# Redesigning a minibinder against MlaB

The target is MlaB from Marinospirillum, a STAS-domain component of the Mla transporter that maintains outer membrane lipid asymmetry.

Target sequence: MKARLSSLALATWKLSGEVDRDQAAALVAALEIRTGENPCVDLLEASGGAALLLVLLSWYRECENRGVKLTLTNPSEQLMKVAELSDLHQLLPFTRQTAAG

Starting binder, 78 residues in two helices: MSLEEVEKKIEEVRERLEYMREMASEFKEQLKELIEEGADKKIIDAEKEFIEIVSESIERLEKLLKKLEEIKKELESS

Backbone model:
């Protein structure tokens, strides 16, 4: 299942499907980042390893450049393991997976 | 710090280094391909940053491993 980024509400997004390298540029461009709005991307249905991390890193840096705060919710255990192995877990703004609130 | 604790930490660091080295190598090869294909600059920059972050972590872990191995040898000698 190919990955897709969907807008759920103002500044609220959902990434679903399997992220691979071929989709990275399109996904990077798909997140609309506006001044004064802090994007939140739900990763509950997203899968992917290093390619997904690249997209997230690109989104994070663009948000940083625009002065807004990115939040990433519901990352899978597998994604968190890859992020920890690559030392990205402290940089990327993941929210705790098991704490639903 | 006991010999058992040092040996366990060495094993943990070696396993992490193997994963990070493989990941860094794969991304370096992908970066070469992306540059040759004229890929989007945003993606190329993201791969470069990823490689830099992982490479710096590898260097820190290699230094830690060297220190742990020195400690192990000292414990084995006493």
């Amino acid at each position: 299942m190919k990955a897709r980024l969907s807008s759920l509400a103002l500044a609220t997004w959902k990434l679903s499907g399997e992220v691979d390298r071929d989709q990275a540029a399109a996904l990077v461009a798909a997140l609309e980042i506006r001044t004064g709005e802090n994007p939140c991307v739900d990763l509950l249905e997203a899968s992917g390893g290093a390619a997904l991390l690249l997209v997230l890193l690109s989104w994070y840096r663009e948000c940083e450049n625009r002065g807004v705060k990115l939040t990433l919710t519901n990352p899978s255990e597998q994604l968190m393991k890859v992020a920890e192995l690559s030392d990205l877990h402290q940089l990327l703004p993941f929210t705790r997976q098991t704490a639903a609130g | 710090m006991s010999l058992e604790e040092v040996e366990k930490k060495i094993e943990e660091v070696r396993e992490r280094l193997e994963y990070m080295r493989e990941m860094a190598s794969e991304f370096k090869e992908q970066l070469k391909e992306l540059i040759e294909e004229g890929a989007d600059k945003k993606i190329i920059d993201a791969e470069k940053e990823f490689i830099e972050i992982v490479s710096e972590s590898i260097e820190r872990l290699e230094k830690l491993l060297k220190k742990l191995e020195e400690i192990k040898k000292e414990l084995e000698s006493s």

The target's site is mostly helical. Its hydrophobic surface includes Ala24, Ala25, Val28, Ala50 and leucines 53, 54, 57, 85 and 88, accompanied by polar Ser58 and Ser86 and charged Arg21, Arg61, Glu62, Glu84 and Asp87. Every structure and effect here is computed, with no experiment to confirm it.

All substitutions are in the binder. Each mutant is built on and compared with the running best, initially the starting design.

## 1. Y19V/K42H

Q: Binder Tyr19 rests on target Leu85, while binder Lys42 grazes target Val28 and Glu62. Only mutants predicted to improve binding make the cut. Does Y19V/K42H qualify?

A: It doesn't; predicted binding goes down. The mutant has no reliable pose. Valine may be too short to cover Leu85, but the two effects cannot be separated.

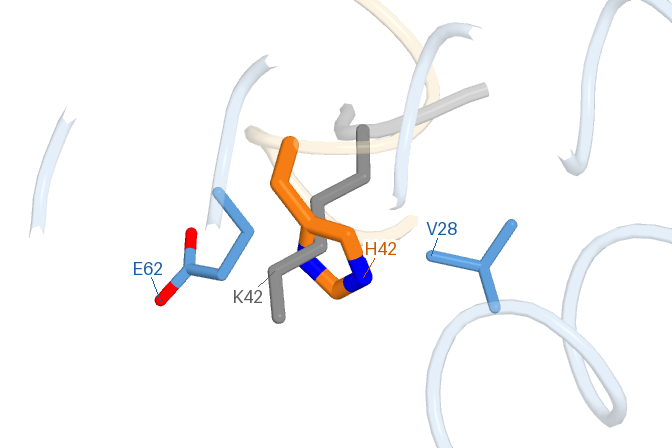
K42H near target Val28 and Glu62, with the old side chain gray, the new one orange and target residues blue. Throughout, dashed lines are the polar contacts of just the one model drawn; the text counts only contacts that most of the models share.

## 2. A46E

Q: Binder Ala46 sits against target Ser58. Is A46E predicted to improve on the running best?

A: No, it is a step backward, and the model cannot place the binder confidently. A larger, charged side chain probably fits poorly in this close-packed spot.

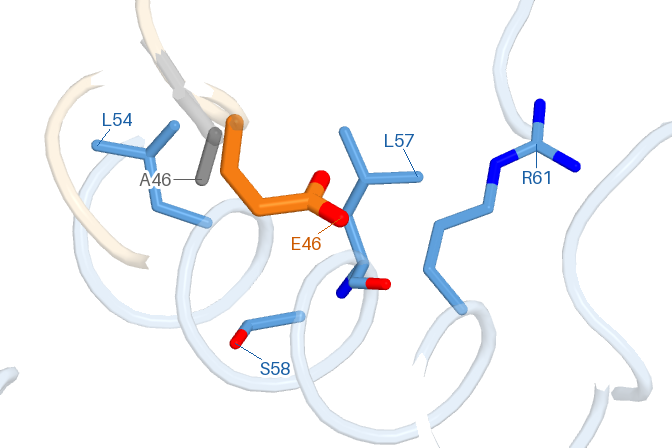
A46E laid onto the earlier pose, with target Leu54, Leu57, Ser58 and Arg61.

## 3. Y19F/E49D

Q: Binder Tyr19 touches target Leu85; binder Glu49 lies against target Leu57 and Arg61, forming a salt bridge with the latter. What is the predicted effect of Y19F/E49D on binding?

A: Negative. Both substitutions are conservative, removing a hydroxyl and a methylene, yet no dependable pose emerges to explain the loss.

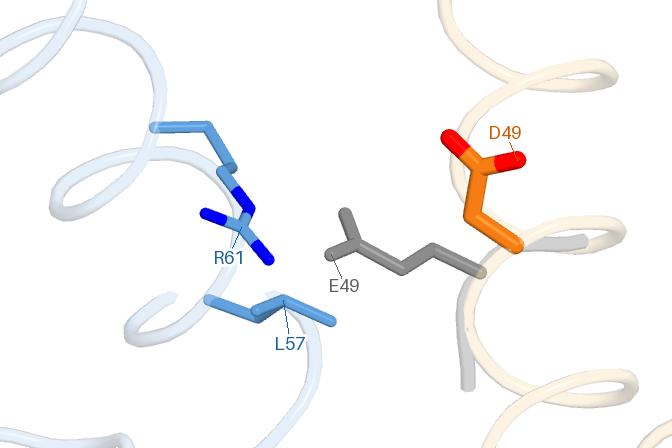
E49D laid onto the earlier pose, with target Leu57 and Arg61.

## 4. F27R

Q: Binder Phe27 lies against target Ala50 and Leu54. Is F27R worth making?

A: Probably, yes. A large gain in binding is predicted, and this mutant becomes the running best. Arg27 only brushes Ala50, so its contacts do not explain the gain. Perhaps a flexible side chain with a water-loving tip suits this edge of the patch better than a rigid ring.

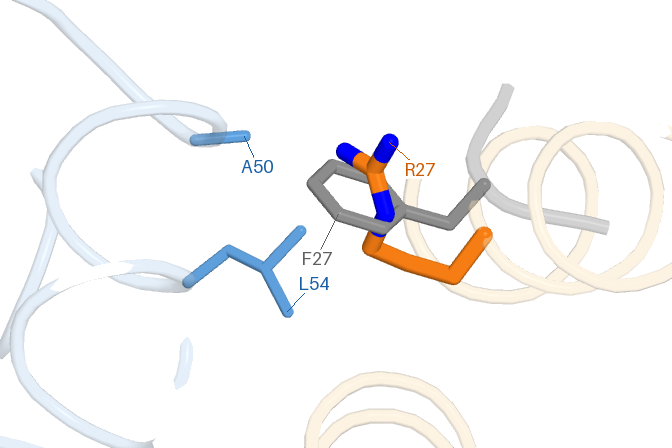
F27R with target Ala50 and Leu54.

## 5. R16K

Q: Binder Arg16 hydrogen-bonds to the backbone of target Glu84 and forms a salt bridge with target Asp87. Which verdict describes the predicted binding consequence of R16K?

A: Decline. Lys16 touches target Leu85 but makes neither polar interaction. Charge alone seems insufficient: arginine's broad guanidinium group can serve two partners more readily than lysine's single amine.

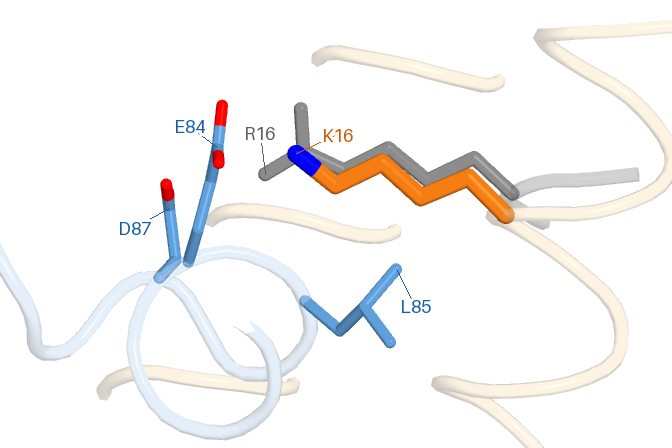
R16K with target Glu84, Leu85 and Asp87.

## 6. Y19F/Q30D

Q: Binder Tyr19 rests on target Leu85, and binder Gln30 touches and hydrogen-bonds to target Arg21. If the requirement is better predicted binding, does Y19F/Q30D qualify?

A: It qualifies; predicted binding goes up, and both substitutions carry forward. Phe19 stays on Leu85, while Asp30 forms a salt bridge with Arg21. Binder Ile43 and Ala46 pick up target Val28 and Leu57, respectively, as binder Met23 and Lys42 lose target Ser86 and Val28. The new charge pair plausibly helps, but neither substitution is tested alone.

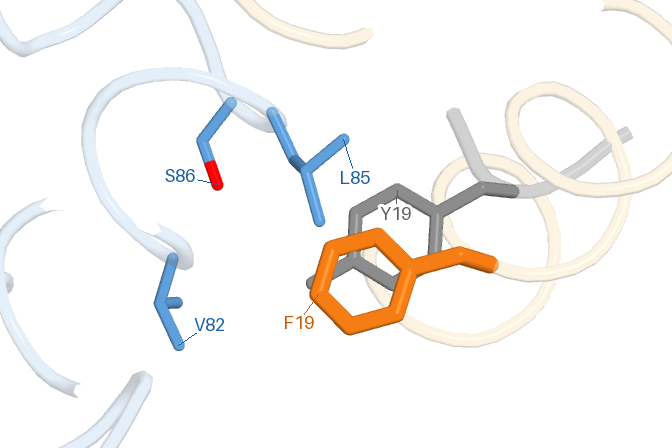
Y19F with target Val82, Leu85 and Ser86.

## 7. E47D

Q: Binder Glu47 leans on target Leu54. Would E47D be an improvement on the running best?

A: No, the prediction is a step backward. Asp47 still touches Leu54, and binder Met23 regains target Ser86, so the contacts give no clear reason. Aspartate may bring charge too near the leucine, or support the helix less well.

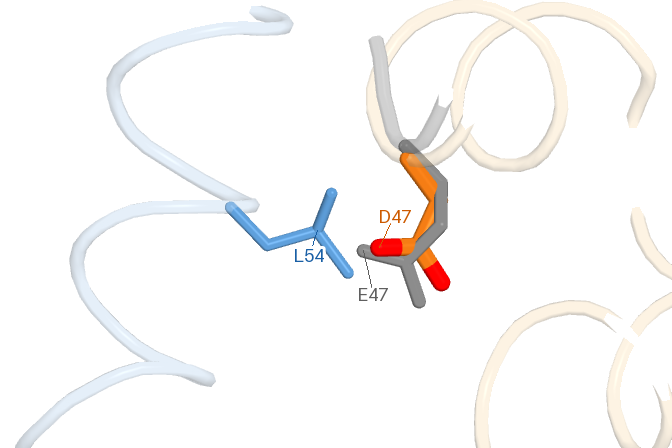
E47D with target Leu54.

## 8. I43L

Q: Binder Ile43 nestles among target Ala24, Ala25, Val28 and Leu54. What is the expected effect of I43L on binding?

A: Neutral, so Ile43 stays. Leu43 loses Val28 but keeps the other partners, suggesting that this hydrophobic patch accepts either shape.

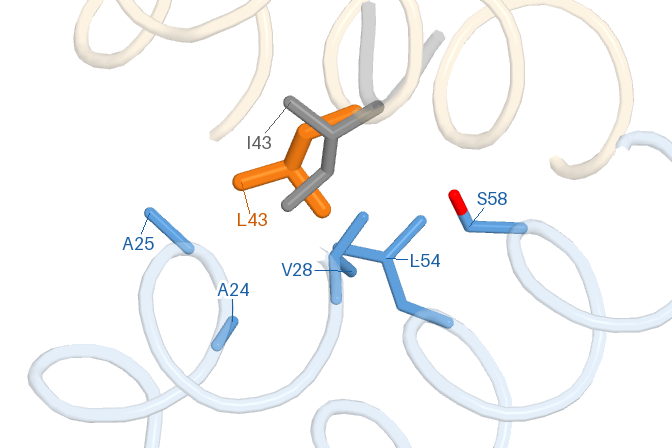
I43L with target Ala24, Ala25, Val28, Leu54 and Ser58.

## 9. M20L/E49D

Q: Binder Met20 touches target Ser86; binder Glu49 meets target Leu57 and forms a salt bridge with target Arg61. Is M20L/E49D worth making?

A: Probably, yes. A gain in binding is predicted, making this the running best. Leu20 keeps Ser86, and Asp49 keeps the salt bridge while leaving Leu57. Binder Phe50 now reaches Leu57, binder Met23 returns to Ser86, and binder Arg16 adds a hydrogen bond to target Leu85's backbone. The helices may seat better, though neither substitution can claim the credit. E49D and Y19F fare worse together in mutant 3 yet now share the running best, so context appears to matter.

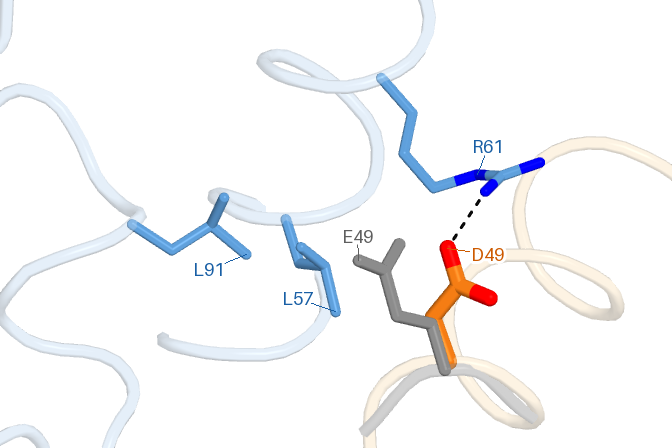
E49D with target Leu57, Arg61 and Leu91.

## 10. K42L

Q: Binder Lys42 skims target Ser58 and Glu62. What change in binding is predicted for K42L?

A: None, and Lys42 stays. Leu42 settles against target Val28 and Glu62, but this contact may be too peripheral to matter.

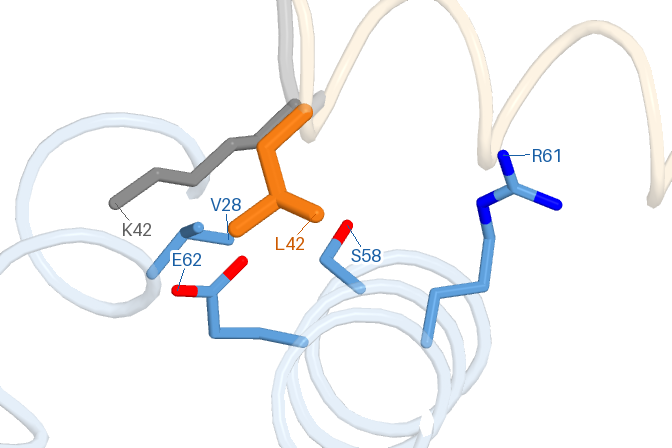
K42L with target Val28, Ser58, Arg61 and Glu62.

## 11. E62K

Q: The binder's own Glu62 has no lasting contact with the target. Does E62K qualify as a predicted gain in binding?

A: It doesn't; predicted binding is flat, and the substitution is dropped. Lys62 finds no steady partner either, which probably explains why reversing the charge matters little.

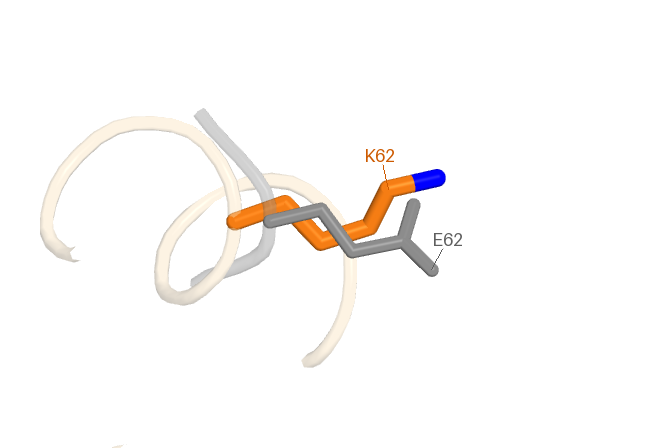
E62K, with no target residue close enough to draw.

## 12. L20Y/R27A

Q: Binder Leu20 touches target Ser86, and binder Arg27 now rests on target Ala50. Is L20Y/R27A predicted to improve on the running best?

A: No, it is a large step backward, with no trustworthy pose. Tyrosine could crowd Ser86, alanine could leave a gap beside Ala50, or both.

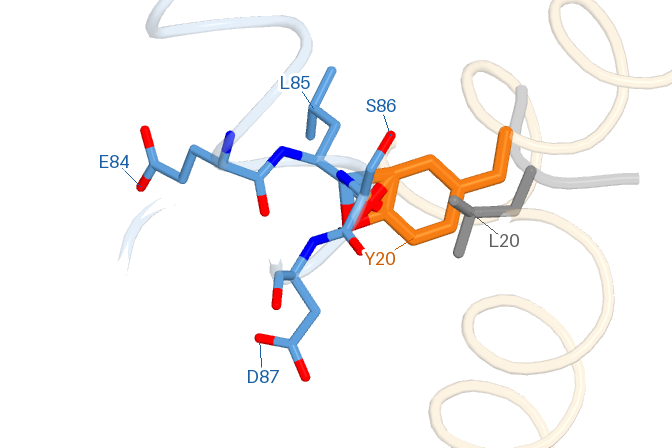
L20Y with target Glu84, Leu85, Ser86 and Asp87.

## 13. R27V

Q: Binder Arg27 lies against target Ala50. What is the predicted effect of R27V on binding?

A: Negative, and strongly so. The pose becomes uncertain, and this time position 27 alone is responsible. Since arginine outperforms both phenylalanine and valine, its combination of reach and charge may matter more than hydrophobic packing.

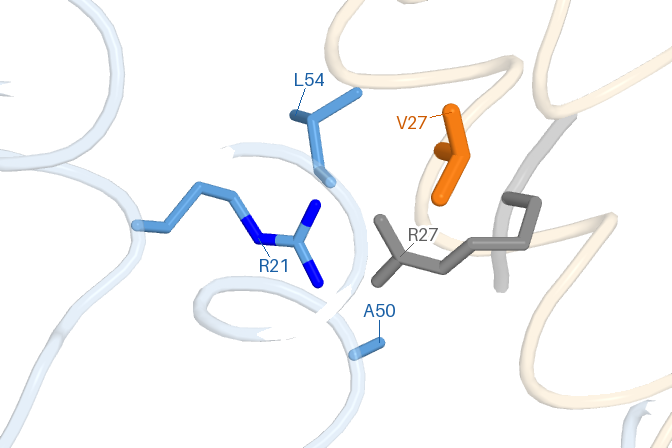
R27V with target Arg21, Ala50 and Leu54.

## 14. E56G/E70A

Q: Neither Glu56 nor Glu70 of the binder consistently touches the target. Is E56G/E70A worth making?

A: Not for binding; no change is expected, and both glutamates stay. Gly56 and Ala70 also lack steady contacts. Glycine tends to weaken helices, but no cost shows here.

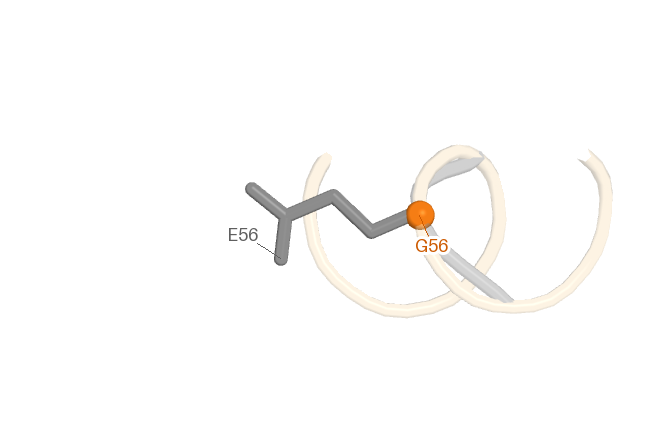
E56G, with no target residue near enough to show.

## 15. E15D

Q: Binder Glu15 has no regular partner on the target. Which word describes the predicted change in binding from E15D?

A: None, so Glu15 remains. Asp15 also stays clear of the target, which likely makes its shorter reach unimportant.

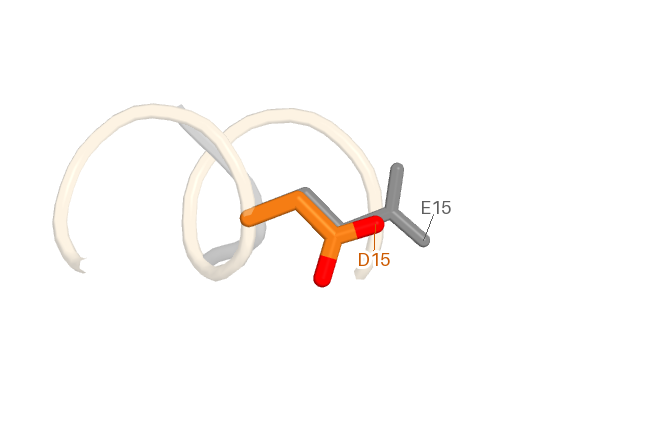
E15D, with no target residue within drawing range.

## 16. R16K/E33D

Q: Binder Arg16 rests on target Leu85, hydrogen-bonds to the Glu84 and Leu85 backbones, and pairs with target Asp87. Binder Glu33 forms a salt bridge with target Arg21. Does R16K/E33D make the cut on predicted binding?

A: It doesn't; predicted binding goes down. Lys16 only grazes Leu85 and Asp33 hardly reaches Arg21, so these polar links disappear. R16K is unfavorable alone in mutant 5, leaving the share of E33D unknown.

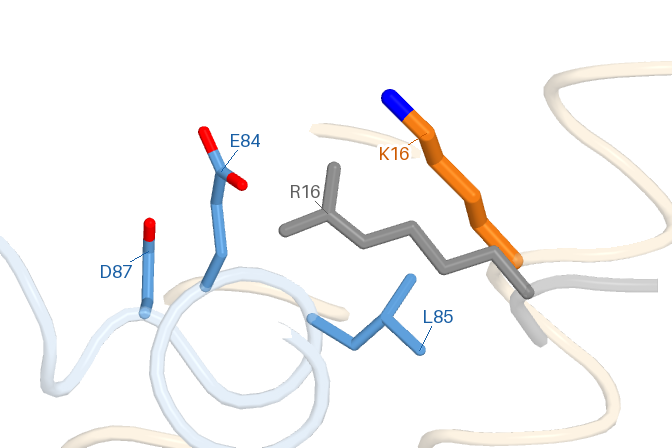
R16K beside target Glu84, Leu85 and Asp87.

## What this target wants

The overall best is mutant 9, carrying Y19F/M20L/F27R/Q30D/E49D. It has a confidently modelled interface and is predicted to bind far better than the start.

Final sequence: MSLEEVEKKIEEVRERLEFLREMASERKEDLKELIEEGADKKIIDAEKDFIEIVSESIERLEKLLKKLEEIKKELESS

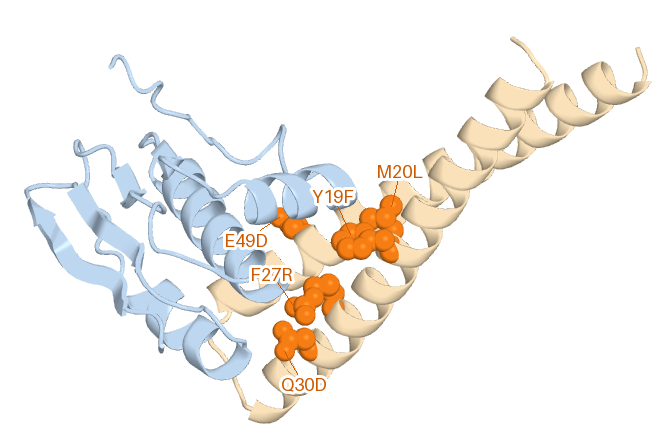
The final complex, with the target pale blue, the binder pale orange and side chains that differ from the start as orange spheres.

The predictions favor a hydrophobic center on the binder's second helix. Phe50, never varied, covers target Ala50 and leucines 53, 54, 57 and 88, with binder Ile53 also on Leu88. Position 43 takes isoleucine or leucine, position 46 favors small alanine, and position 47 prefers glutamate to aspartate. On the first helix, Phe19 covers target Leu85, while Leu20 and Met23 meet target Ser86.

Around this center, the predictions favor arginine at binder positions 16 and 27, the clearest single-residue preferences. Acidic binder residues face the target's arginines: Asp30, Glu33 and Glu37 pair with Arg21, and Asp49 with Arg61. Binder Arg16, Ser57 and Arg60 engage target Asp87.

The predictions argue against lysine at binder position 16, phenylalanine or valine at 27, glutamate at 46 and aspartate at 47. Val19, His42, Tyr20, Ala27 and Asp33 are suspect only as members of unfavorable pairs. The substitutions tried away from the interface, at binder positions 15, 56, 62 and 70, offer no predicted gain.